Substitutions at the interface between a nanobody and a RidA family protein

The target was a RidA family protein from Pseudoalteromonas prydzensis: MSGITSEETTFEKQIDDIYSTIKKILADYNVGTDAIVKEVIFTTDIEKLKAFIPTRKAHFSDKYPSSSWVEVKRLWSKSHLLEVEVVVVLP

The starting nanobody, numbered sequentially along its chain, was: QVQLQESGGGLVQPGGSLRLSCAASGSISGFESVGWYRQAPGKQRELVAAIVSSDELNYADSVKGRFTISRDNAKNTVYLQMNSLKPEDTAVYYCTAATDDRNLLYWGQGTQVTVSS

A model of the two together, with the target as the first chain:
């Protein structure tokens, strides 16, 4: 699954928008977030991302993917505060 | 396993102050993030304030200048000083702590804060 970004105005809203988009895509394959086995998060501010761990985790059930977080100078658009790539295993 | 217990909520007039406390049953010094979220009726739970492992402080824009987060690692306690309270601050306030493996997230049961005349 290609990297997902958001045009929302705040870090918190971008997180919620990104994971909502991922969940909609997964629903097209009749799976939930428990099908995600790996994720990579690119962000312009990794310390701020740490403050929103509870916001991110609220989108997952009991099963959490392995997750790597990488701080970058900039994403494609200056408005993008984070970008999430996931690897999904389908039945 | 860590348990979190909030206290200090209540009813307060606009412009008033409250101090929330969150007592942890174990050490909080090793957590990547400790902080406060709130949920108003009909709204999503939102970040209020957090202290991350680098000791950087993060505040929601709506509370900057009015709220102060702090912690006392020796007492395993996180505090939220809330000044200049407004009716829109009315919510259930939750203490939270997260570890670096990202799979361990702890929540308190919440304490109600009501700002009304």
């Amino acid at each position: 699954m290609s990297g997902i970004t958001s045009e929302e105005t705040t870090f918190e809203k971008q997180i919620d928008d990104i994971y909502s988009t991922i969940k909609k895509i997964l629903a097209d394959y009749n799976v939930g977030t428990d099908a995600i086995v790996k994720e990579v998060i690119f962000t312009t501010d990794i310390e701020k991302l740490k403050a929103f761990i509870p916001t991110r985790k609220a989108h997952f059930s009991d099963k959490y993917p392995s997750s790597s977080w990488v701080e970058v100078k900039r994403l494609w658009s200056k408005s993008h505060l984070l970008e999430v790539e996931v690897v999904v295993v389908l039945p | 396993q860590v348990q979190l217990q909030e206290s200090g909520g209540g009813l307060v007039q606009p412009g008033g102050s409250l101090r929330l406390s969150c007592a942890a049953s174990g050490s909080i010094s090793g957590f990547e993030s400790v902080g406060w979220y709130r949920q108003a009726p009909g709204k999503q739970r939102e970040l209020v304030a957090a202290i991350v492992s680098s000791d950087e402080l993060n505040y929601a824009d709506s509370v900057k200048g009015r709220f102060t987060i702090s912690r006392d690692n020796a007492k395993n306690t996180v505090y939220l000083q809330m000044n200049s309270l407004k009716p829109e601050d009315t919510a259930v306030y939750y203490c939270t702590a997260a570890t670096d493996d990202r799979n361990l997230l702890y929540w308190g049961q919440g304490t109600q804060v009501t700002v009304s005349s």

All structures and outcomes were computed from models of the interface rather than measured.

The first step applied S53->A/S54->W/T96->S/R102->K to the starting binder, the initial reference. The serines had hydrogen-bonded to target K50 and E47, T96 had touched P54, and R102 had contacted K57 and W69. Benchmarked against the reference, the variant ranked lower for predicted binding. Binder K102 kept target W69 and bonded to the S67 backbone, but both serine bonds disappeared, a plausible cost.

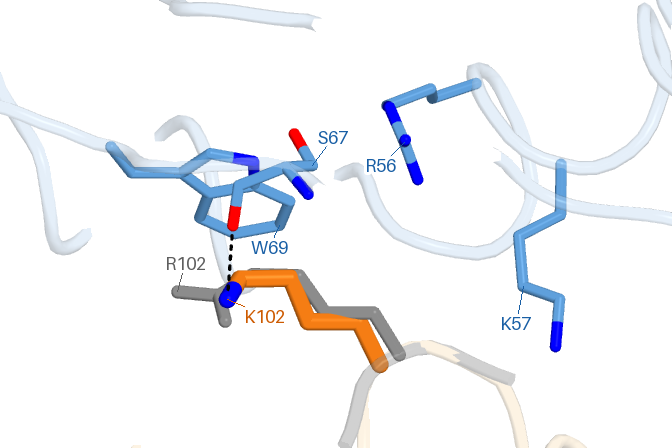
R102->K is shown with the old side chain gray, the new orange, and target K57, S67 and W69 blue. The close-ups each come from a single predicted structure, whose polar contacts are dashed; the text follows the consensus of the predictions, so the two can differ.

S33->E replaced a CDR1 serine that bonded to the backbone of target K50. With it in place, the binder was predicted to underperform the reference severely. No reliable pose emerged; glutamate may have been too large here.

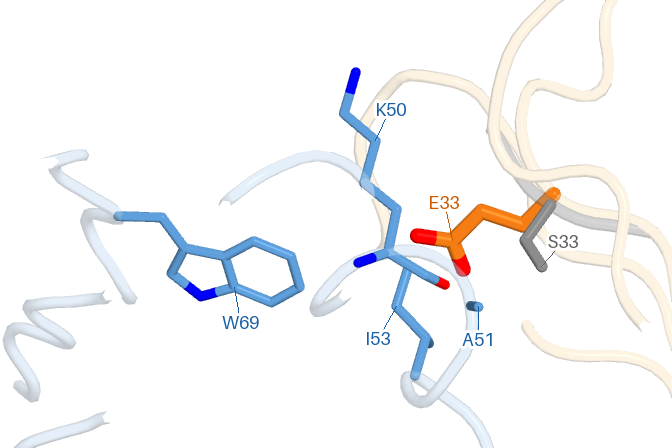
S33->E is overlaid on the earlier pose beside target K50 and A51.

In V52->T/E56->R/D100->E/N103->Q, binder V52 had touched target K50 and A51, E56 had faced acidic D45 and E47, D100 had lacked a steady partner, and N103 had touched Y64. The modelled form performed better and became the reference. T52 added a hydrogen bond to target E47, and binder R56 formed a salt bridge with D45. E100 paired with target R56 and K57 and touched W69, though close to acidic E39, while Q103 bonded to K57. Turning repulsion into attraction at binder position 56 probably helped, but no substitution was isolated.

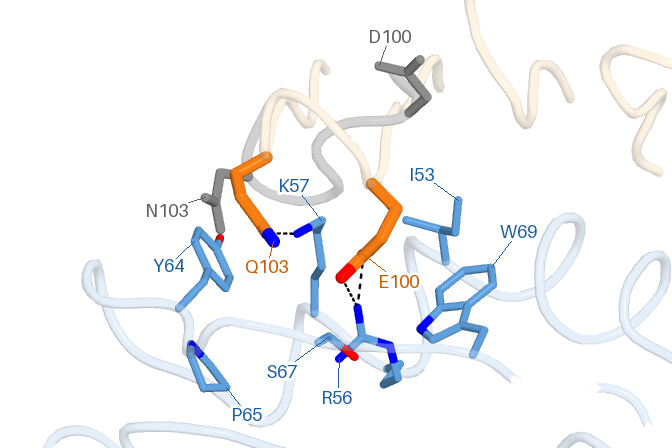
D100->E/N103->Q is shown with target R56, K57, Y64 and W69.

A50->I/S54->E/T96->W/Q103->I altered residues contacting target A51, E47, P54, and both K57 and Y64, respectively. Its effect was to reduce predicted binding sharply. The binder could not be placed confidently, so crowding and repulsion from target E47 remained conjectures.

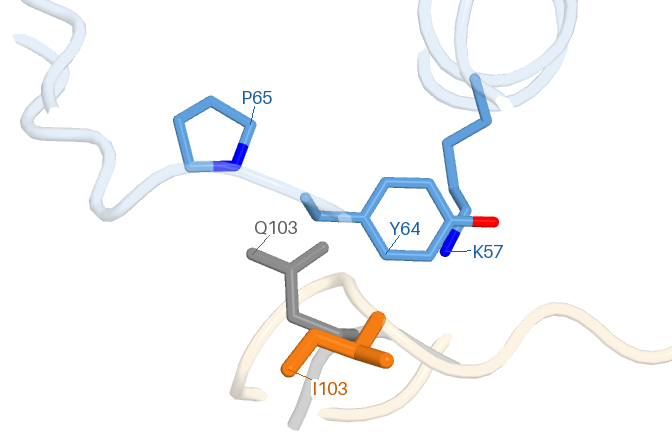
Q103->I is shown with target K57, Y64 and P65.

The next step, T96->S, removed a methyl group from a CDR3 residue resting on target P54. Predicted affinity was about maintained, and the reference stood. Serine only grazed P54, suggesting that this contact contributed little.

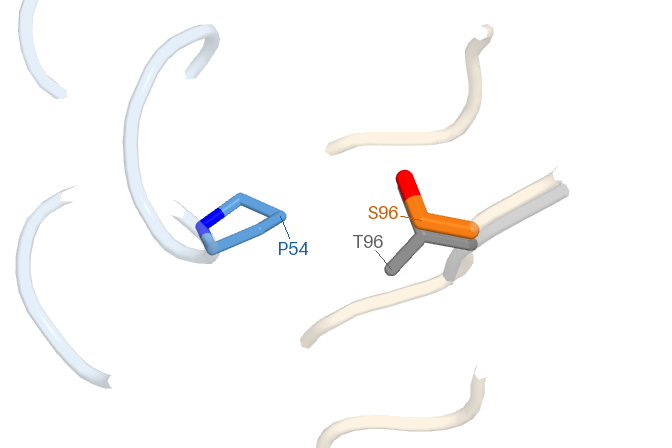
T96->S appears beside target P54.

In E32->D/A50->S/R56->Q/T96->P, binder E32 had grazed target K50 and I53, while the others had contacted A51, the D45 and E47 pair, and P54. Compared with the reference, the variant ranked lower for computed binding. D32 settled against target I53 and P96 kept P54, but Q56 lost the D45 salt bridge and S50 scarcely reached A51. Either loss may have mattered.

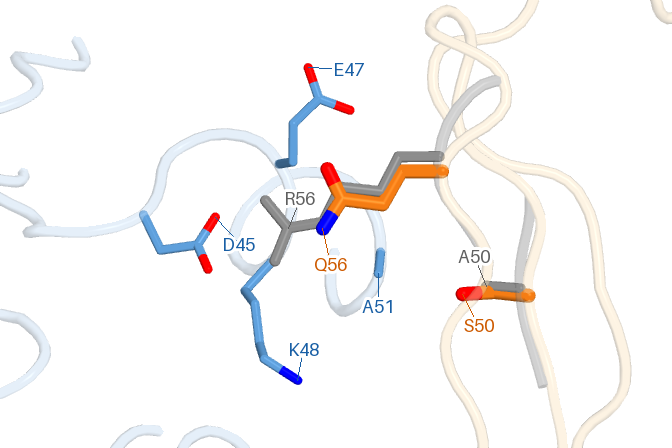
A50->S/R56->Q is shown with target D45, E47 and A51.

N58->V changed a CDR2 residue lying against target A51. With valine in place, the binder was predicted to outperform the reference, and replaced it. The A51 contact persisted, and binder S53 regained a hydrogen bond to target K50 that had lapsed in the third step. A nonpolar side chain probably suited the alanine methyl group better than an amide did.

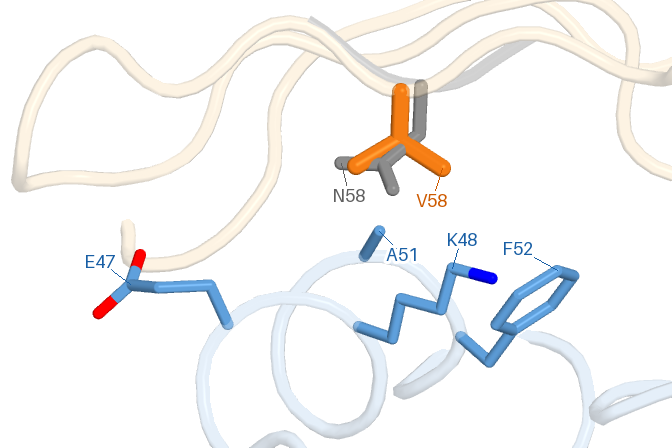
N58->V is shown with target K48, A51 and F52.

S53->E/R56->E/E100->D/L105->V altered the binder's hydrogen bond partner for target K50, its salt bridge partners for target D45, R56 and K57, and a leucine against P54 and K57. The modelled form performed far worse than the reference. V105 preserved its contacts, but those polar links vanished, and a new bridge from binder E32 to target K50 did not compensate. Added negative charge near target D45 and E47 was a likely contributor.

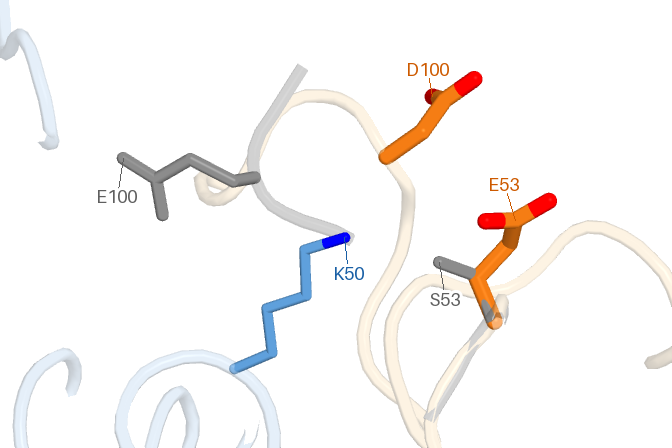
S53->E/E100->D is shown with target K50, the old binder overlaid on the new pose.

S33->N enlarged a residue that now touched target A51 and bonded to its backbone. The substitution reduced predicted binding. Asparagine bonded to the backbones of both K50 and A51, so the contacts did not explain the decline, although limited room would fit the glutamate result too.

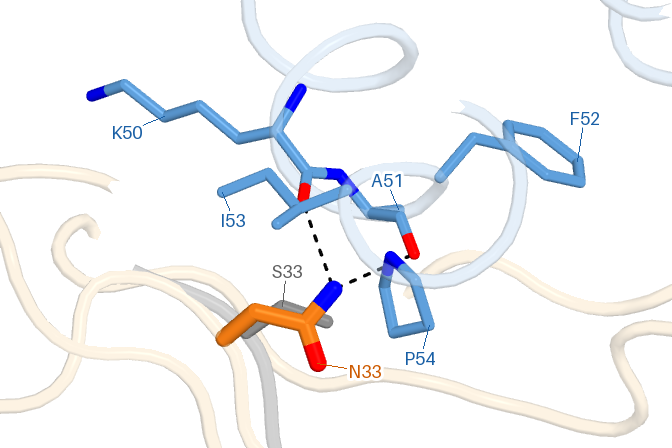
S33->N appears beside target K50, A51 and I53.

T99->H exchanged a CDR3 residue that only brushed target I53 and K57. Expected affinity was essentially unchanged, and threonine was kept. Histidine found no lasting partner, consistent with a peripheral position.

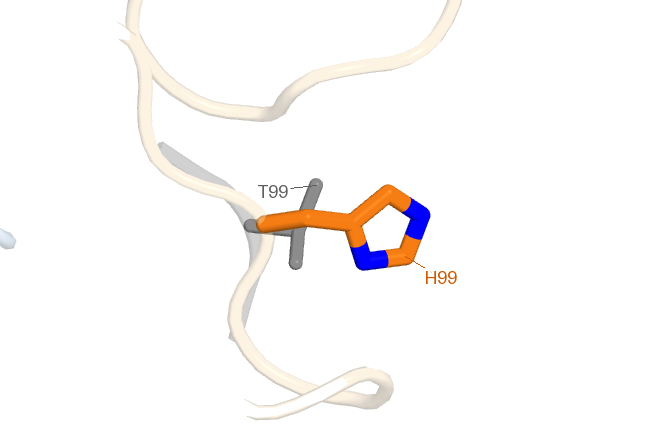
T99->H is shown with no target residue near enough to draw.

In E32->K/S53->D/S54->R/L105->R, the first two residues had contacted target K50, S54 had bonded to E47, and L105 had lain against P54 and K57. So altered, the binder fell far below the reference in the predictions. D53 bridged to target K50 but approached acidic E47, R54 lost the hydrogen bond, and K32 shifted to I53. R105 placed positive charge against target K57, so mismatched charges may have outweighed the new bridge.

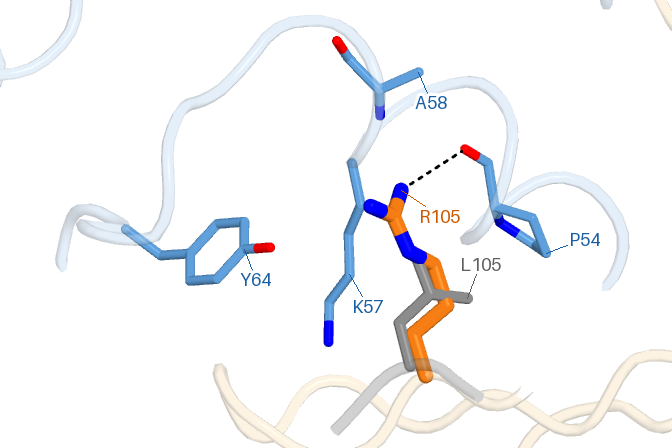
L105->R is shown with target P54, K57 and Y64.

S33->F/T52->L/E100->M/Q103->I replaced polar residues bonded to target A51, E47, R56 and K57 with hydrophobic ones. This form was computed to perform far worse than the reference. F33 lay against target I53 and P54, L52 kept its packing without the E47 bond, M100 disengaged, and I103 held K57 only through its own backbone. Binder Y37, A50 and S53 also lost contacts, suggesting that bulk had disturbed the fit.

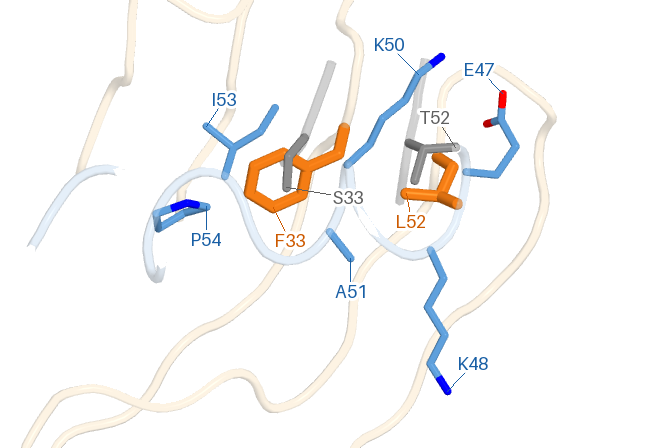
S33->F/T52->L is shown with target E47, A51, I53 and P54.

In R56->F/T96->Q/Q103->R/L105->Y, binder R56 had bridged to target D45, while the others had covered P54, K57 and Y64. Together the substitutions reduced predicted binding. R103 bonded to the backbones of target Y64 and P65, and Y105 reached I53 and Y64. The D45 bridge was lost, however, as was that from binder E100 to target K57, possibly offsetting these gains.

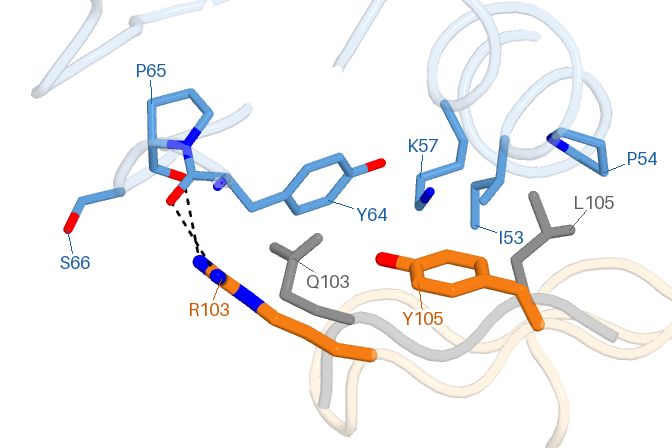
Q103->R/L105->Y appears with target I53, K57, Y64 and P65.

E32->D/A50->V/T52->M/S54->N changed residues gathered around target E47, K50 and A51. Predicted affinity worsened greatly. D32 moved to target I53 and V50 still touched A51, but neither M52 nor N54 bonded to E47. Binder S33 also lost target A51, perhaps because larger neighbors prevented a close approach to the helix.

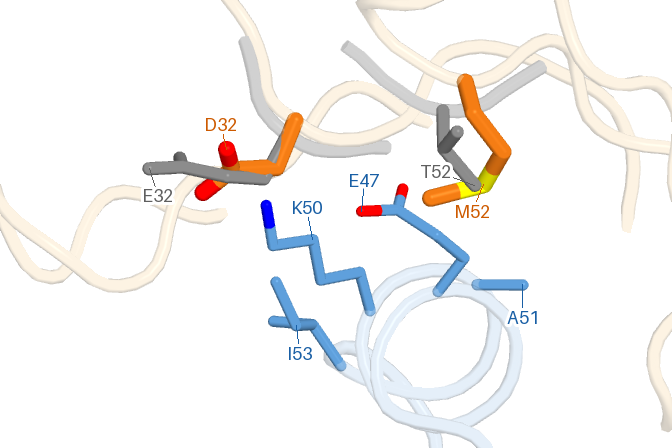
E32->D/T52->M is shown with target E47, K50, A51 and I53.

In S54->N/L57->P/E100->D/L104->V, binder S54 had bonded to target E47 and E100 to target R56 and K57, while the leucines had made little or no contact. Set against the reference, the variant ranked lower for predicted binding. N54 kept the bond, D100 retained only target W69, and binder S33 lost A51. The shorter acid or proline's backbone constraint could have been responsible.

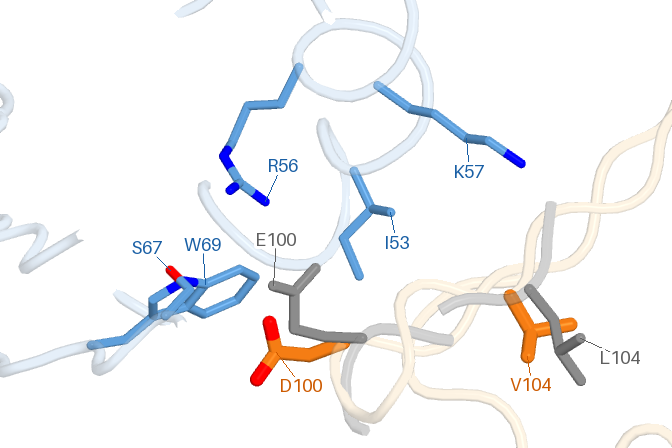
E100->D/L104->V is shown with target R56, K57 and W69.

T52->F replaced the threonine that bonded to target E47 and nestled against K50 and A51. With phenylalanine there, the binder was expected to underperform the reference by a wide margin. No dependable pose was found; the ring probably could not fit against the helix.

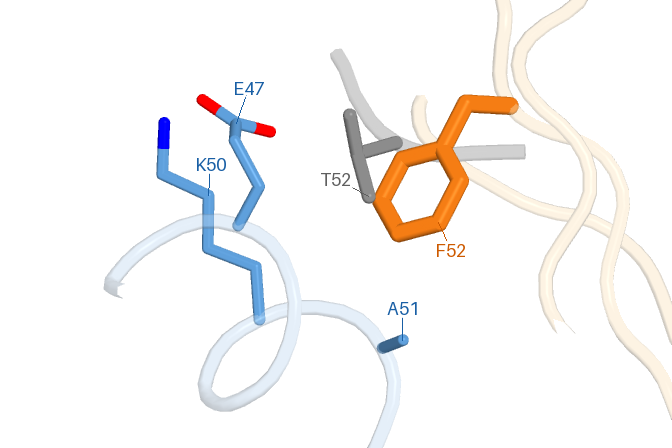
T52->F appears beside target E47, K50 and A51.

S54->G removed a side chain at a position bonded to target E47. The modelled form performed on a par with the reference and was not adopted. Glycine bonded to E47 through its backbone, which apparently made the hydroxyl dispensable.

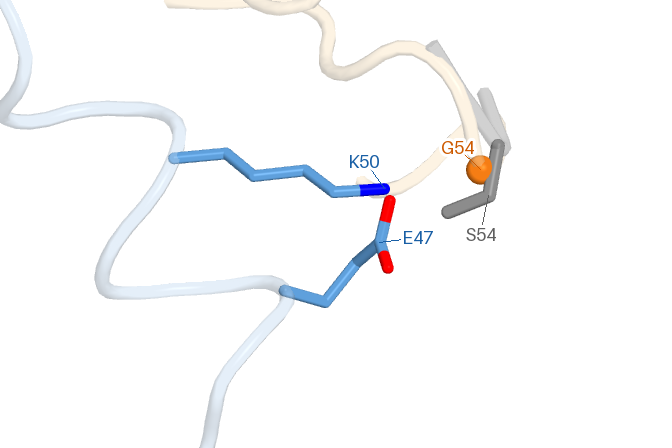
S54->G is shown with target E47 and K50.

Q103->N restored the starting residue where glutamine had bonded to target K57 and touched Y64. It left predicted binding about as it was, and the reference stood. Asparagine made both contacts, suggesting that either amide sufficed.

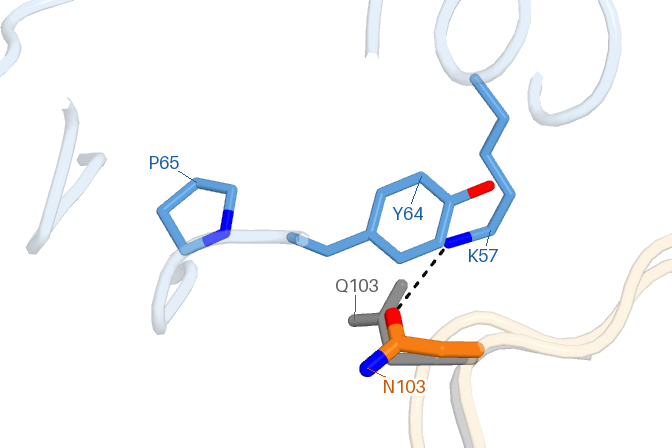
Q103->N appears with target K57, Y64 and P65.

E100->V replaced the glutamate that bridged to target R56 and K57, touched W69 and lay near E39. Predicted affinity was roughly maintained, and glutamate was retained. Valine kept only W69, while the backbone of binder D101 bonded to target K57. The salt bridges may have brought little net benefit, given the nearby like charge.

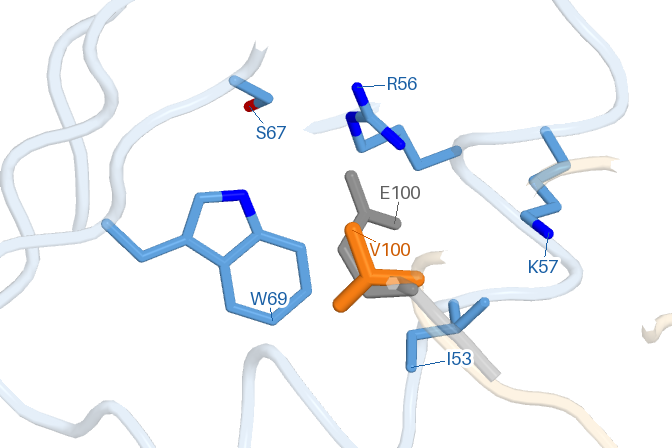
E100->V is shown with target R56, K57 and W69.

The best design carried V52->T/E56->R/N58->V/D100->E/N103->Q and ranked far above the start for predicted binding, with an interface modelled at moderate confidence. Its sequence was: QVQLQESGGGLVQPGGSLRLSCAASGSISGFESVGWYRQAPGKQRELVAAITSSDRLVYADSVKGRFTISRDNAKNTVYLQMNSLKPEDTAVYYCTAATEDRQLLYWGQGTQVTVSS

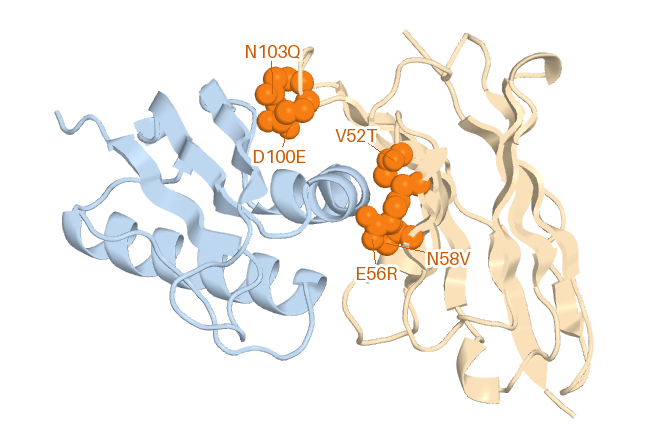
The final complex is shown with the target pale blue, the binder pale orange and the substituted side chains as orange spheres.

Overall, the predictions favored compact side chains against the target's helical surface from E47 to P54. Binder position 58 preferred valine to asparagine beside target A51, the only gain traced to a single substitution. Position 33 did best with serine, and position 52 with threonine, which combined packing with a bond to target E47. Arginine at 56 opposite target D45, alanine at 50 against A51 and serine at 53 beside K50 were also favored, though only on the evidence of combined substitutions. Binder Y37, A98, L105 and W107 surrounded target P54, but none was tested alone.

The predictions tolerated glycine at binder position 54, serine at 96, histidine at 99, valine at 100 and asparagine at 103. They argued against enlarging position 33 or placing bulk at 52 and, less directly, against acids near target D45 and E47 or giving up the salt bridge to D45.